Our target was the enamine deaminase RidA from Alteromonadaceae: MQCRSLLFNRHYVNIDSHKNNLTTDKQEFVVNLTKLTLIAVLISFSQLALAKLKYFPHPNENAPYSLATQVDNIVYLSGQIPLDENGEMPATMPAQAKQVMLNVKMALDSLGLGMEDVFKCTVMIDDISKWPDFNAVYTTFFTNGALPARSAFGVDGLPMGAMVEVECMAHMRRM

Our starting point was a 64-residue minibinder: SKRKRFFYYTAPILYAALFDPEIGKVSEEGYRRFMENAAKYKVSPEDARKLFERSKEKYLKQNR

The site combined a target helix carrying M106, D109, S110 and L111 with a neighboring nonpolar patch formed by F56, P59 and L67. The binder's first helix lay across both, while its second made mostly polar contacts around the target's D109 and G112. All structures here were predicted, and every verdict on binding was computed from them, with nothing measured. Each candidate was made from, and compared with, the best design so far, which we call the template.

We began with T10V, which scored below the template. The binder's T10 had rested against the target's S110, and with valine there was no reliable binding pose. Losing a hydroxyl beside serine may have mattered, but the contacts could not establish that.

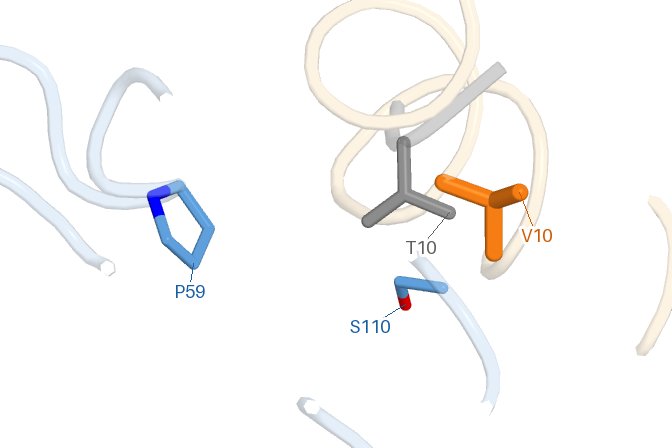
T10V near the target's P59 and S110, with the old side chain in gray, the new one in orange and target residues in blue. Each close-up shows one of several predicted models, with close polar atoms joined by dashes; the text follows the consensus of the predictions, so the two can differ.

The pair L14F and K40P came out far behind in the prediction. The binder's L14 had touched the target's L111 and shared a backbone hydrogen bond with S110, while K40 had formed a salt bridge with D109. The candidate could not be placed with confidence. An oversized ring or a helix-breaking proline could each have been responsible.

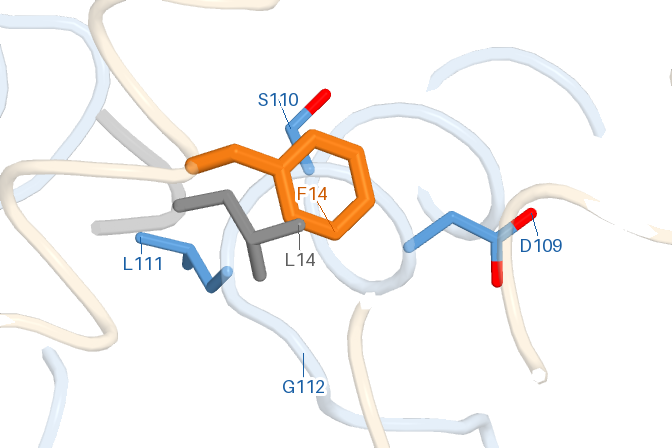
L14F beside the target's D109, S110, L111 and G112.

Together, F6G and R33F were predicted to destabilize the complex. Glycine removed the ring that had covered the target's M106, and phenylalanine could not replace arginine's hydrogen bond to the backbone of G112. The pose became uncertain, and the two effects could not be separated.

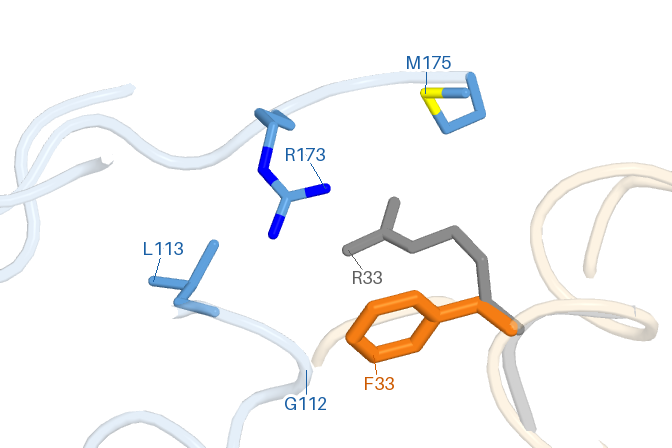
R33F overlaid on the template's pose, with the target's G112, L113, R173 and M175.

Next came F6L with A17D, predicted to be very harmful. Leucine offered the target's M106 a smaller side chain, and aspartate put a charge where alanine had nestled against F56 and L111. No convincing pose emerged. Burying a charge is usually costly, although neither mutation was tested alone.

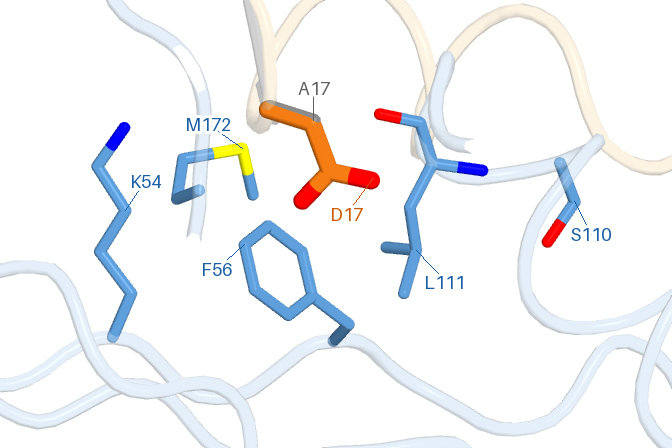
A17D overlaid on the template's pose, with the target's K54, F56, S110 and L111.

R5L scored below the template. The binder's R5 had made no consistent contact with the target, yet leucine left the pose in doubt. The contacts did not explain this.

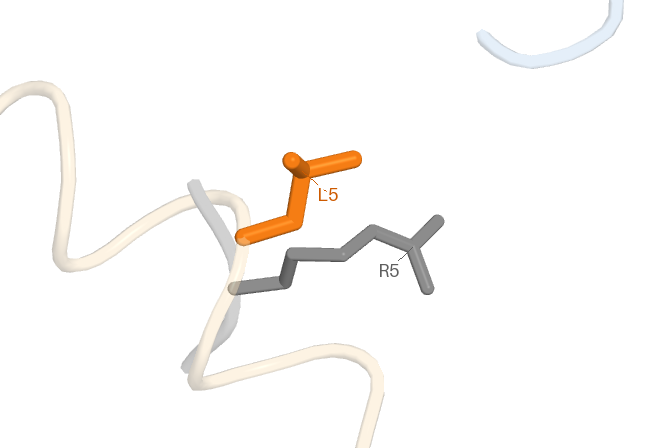
R5L overlaid on the template's pose, with no target residue near enough to show.

The charge reversal K40E came out ahead in the prediction. Lysine had paired with the target's D109, and glutamate formed a salt bridge with K105 instead. The new pairing may have suited this helix better, despite bringing two negative charges close together. Elsewhere, the binder's R33 settled against G112, I13 lost L67, and A16 lost its contacts with F56 and the K54 hydrogen bond. K40E entered the template.

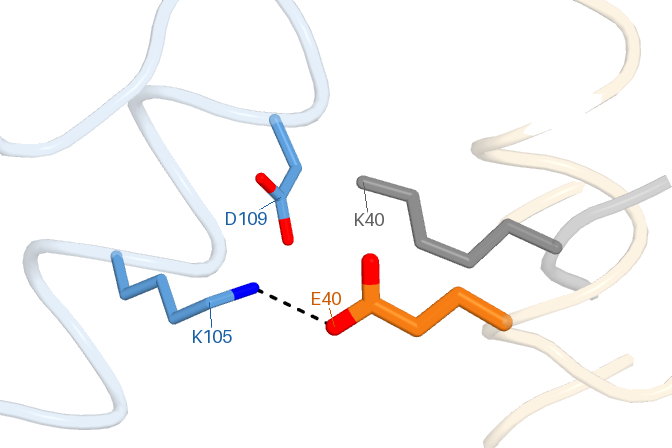
K40E with the target's K105 and D109.

Combining L14Q and E29Q gave a candidate that scored far below this template, with no dependable pose. The binder's L14 had lain against the target's S110, whereas E29 had no regular partner. That made the polar replacement for leucine the likelier cause, though the pair could not prove it.

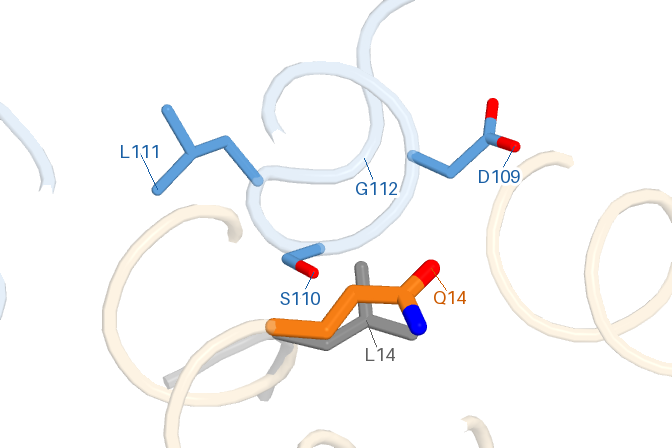
L14Q among the target's D109, S110, L111 and G112.

On its own, L14F was predicted to destabilize the complex severely. Leucine's close contact and backbone hydrogen bond with the target's S110 gave way to an unresolved pose. Since phenylalanine is also hydrophobic, this position probably needed leucine's size and shape as well as its nonpolar character.

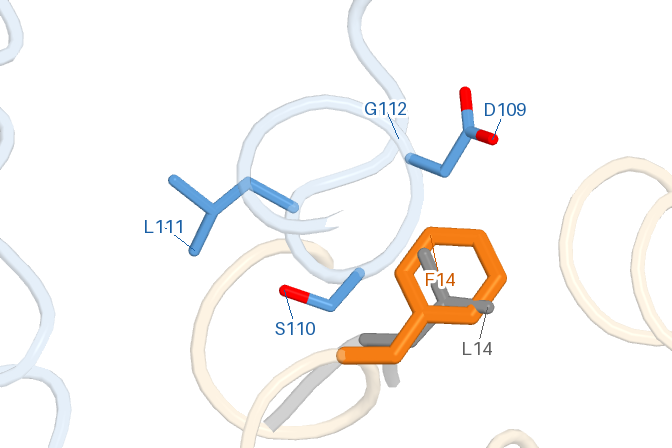
L14F against the target's D109 through G112.

T10V and A16H together were predicted to be helpful. In the template, T10 touched the target's P59 and A16 only grazed K54. Now the binder shifted, with valine brushing M106, D109 and S110 and the histidine ring lying against F56. The binder's R5 and Y9 reached M106 and I13 reached P59, while F6 left M106 and K2 left E85 and N86. Ring packing offered a plausible explanation, but T10V had been tried alone only on an older template, so neither mutation could take sole credit. Both were carried forward.

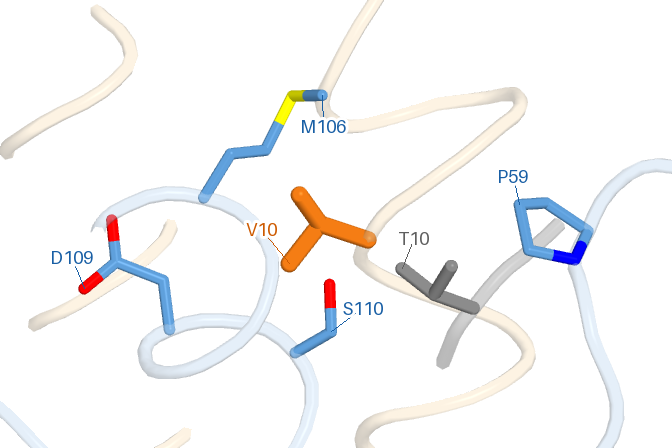
T10V with the target's P59, M106, D109 and S110.

Y9K scored above the template. Tyrosine had spanned the target's P59 and M106, while lysine touched only P59. The binder's F6 returned to M106, and K2 regained E85 and its hydrogen bond to N86, although R5 lost M106 and I13 lost S110. The slimmer side chain may have let the start of the helix settle back into place. Y9K joined the template.

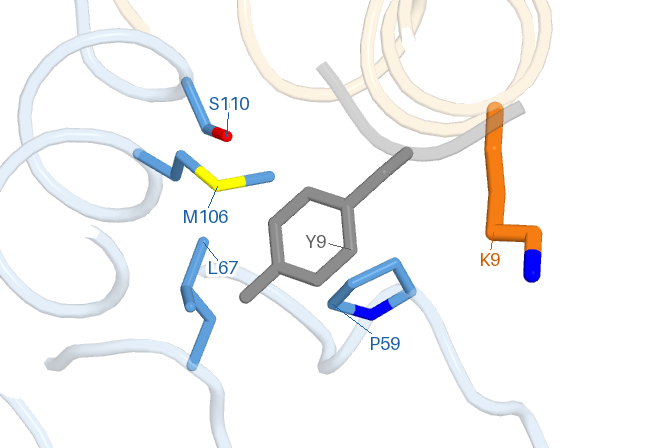
Y9K near the target's P59, L67, M106 and S110.

Shortening a side chain with I13V was predicted to be harmful. Isoleucine had reached the target's F56, P57, P59 and L67. Valine kept F56 and L67 and touched S110, but missed both prolines, suggesting that the extra carbon helped fill this nonpolar patch.

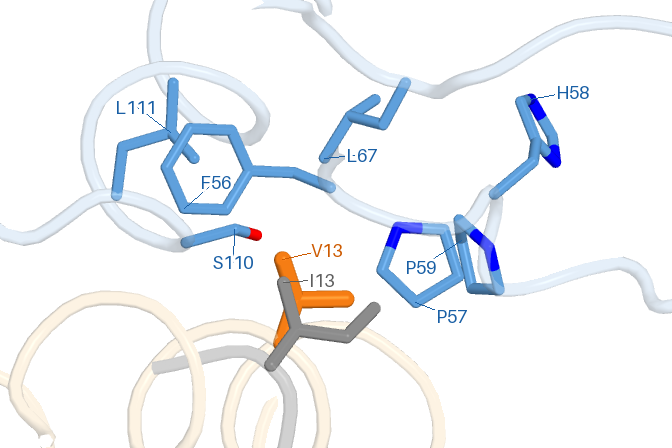
I13V among the target's F56, P57, P59, L67 and S110.

N37R came out behind in the prediction. Asparagine had hydrogen-bonded to the backbone of the target's D109. Arginine formed a salt bridge with D109 and a hydrogen bond to the L113 backbone, but it also approached the positive R173, and the binder's E40 lost its bridge to K105. Those costs apparently outweighed the new bonds.

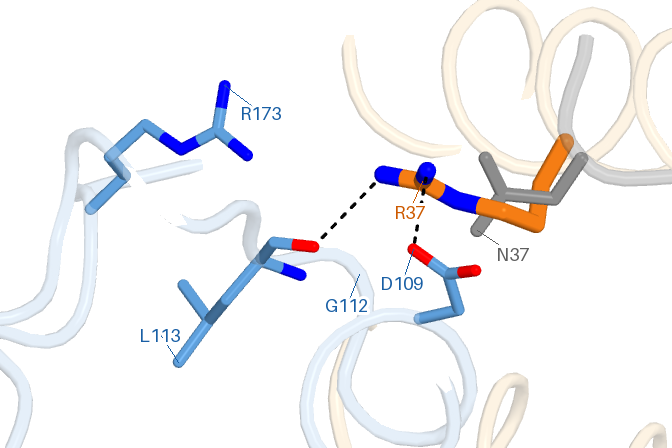
N37R with the target's D109, G112, L113 and R173.

With R33L, the design scored below the template. Leucine still touched the target's G112 and removed the like charge near R173, and the binder's L18 picked up R174. Arginine's hydrogen bond to the G112 backbone was gone, however, and it seems to have been worth more than the relief from repulsion.

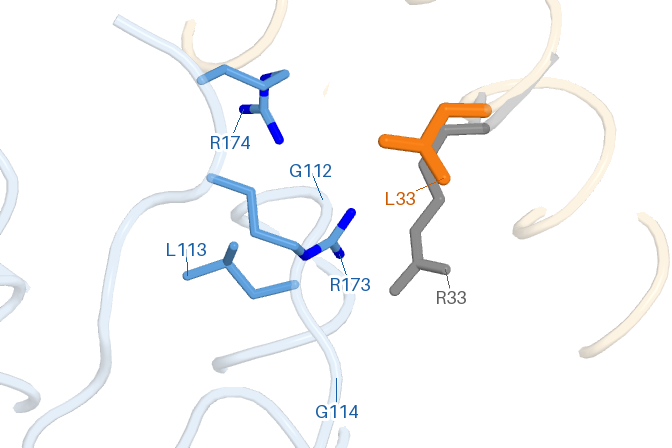
R33L beside the target's G112, L113, R173 and R174.

L18I was predicted to destabilize the complex greatly. Leucine had only skimmed the target's G112, and isoleucine leaned against M175 instead. So modest a change in contacts did not account for the size of the drop.

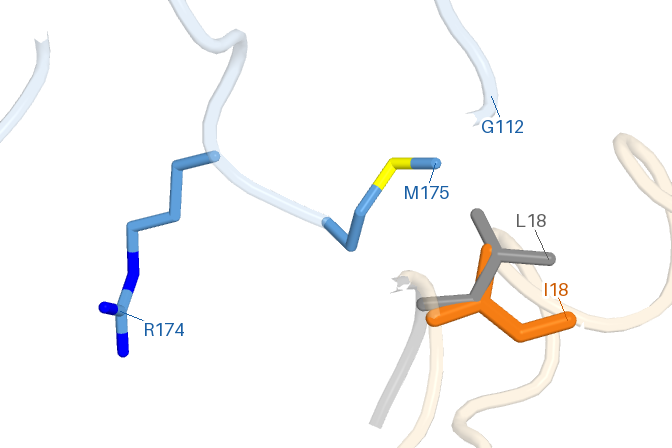
L18I with the target's G112, R174 and M175.

Pairing R5L with N37R put the candidate far behind in the prediction. Arginine again traded asparagine's backbone bond for contacts with the target's D109 and L113, close to R173. The binder's position 5, previously without a partner, now met M106, as did V10, while F6 lost it. K2 also lost E85 and N86, despite a new bond from S1 to E85. The drop exceeded that for N37R alone, so leucine probably added a cost, perhaps by disturbing the seating of the first helix.

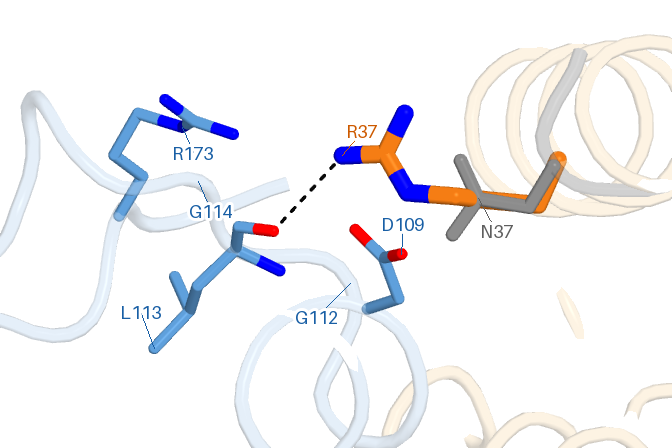
N37R near the target's D109, G112, L113 and R173.

R64Q was predicted to be harmless, scoring about level with the template. Neither side chain engaged the target from the binder's tail, and the mutation was not kept.

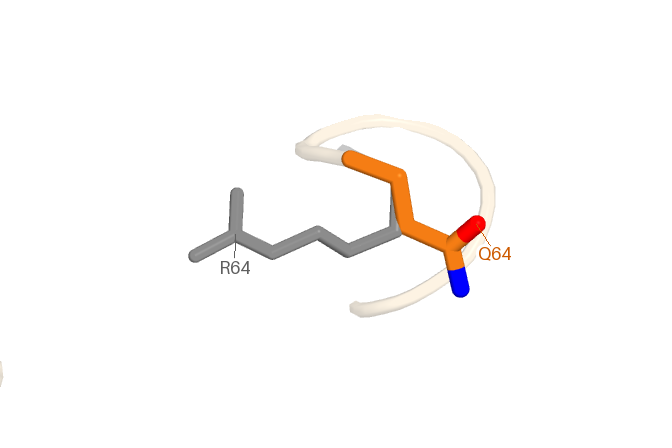
R64Q, with no target residue close enough to draw.

The best design overall carried Y9K, T10V, A16H and K40E, and it scored far above the start, with a confidently predicted interface: SKRKRFFYKVAPILYHALFDPEIGKVSEEGYRRFMENAAEYKVSPEDARKLFERSKEKYLKQNR

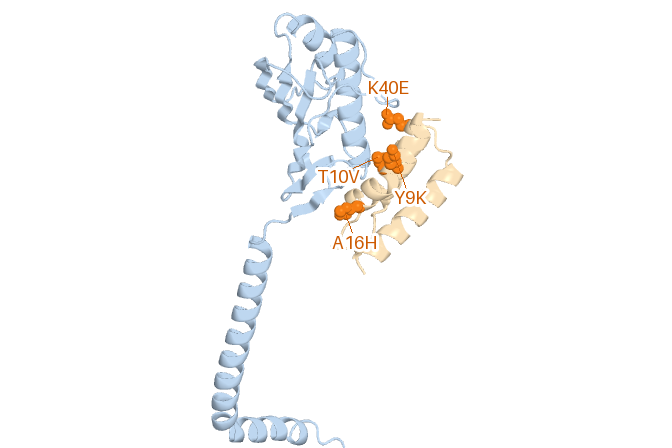
The final complex, with the target in pale blue, the binder in pale orange and side chains that differ from the start as orange spheres.

So what did this target want? On the binder's first helix, the predictions favored a closely fitted nonpolar face: isoleucine at 13 over the target's F56, prolines and L67, and leucine at 14 against S110 and L111. The best design also kept a small alanine at 17 and had V10 and H16, which were favored as a pair. A slim lysine at 9 was preferred to tyrosine, with F6 on the target's M106 and K2 bonded to N86.

On the second helix, the predictions favored well-placed polar groups: R33 and N37 bonding to the target's backbone at G112 and D109, and E40 pairing with K105. They argued against a ring at 14, a shorter side chain at 13, leucine at 5 or 33, isoleucine at 18 and arginine at 37. Charge at 17, glutamine at 14, proline at 40 and smaller residues at 6 also looked risky, though each was tested only alongside another mutation.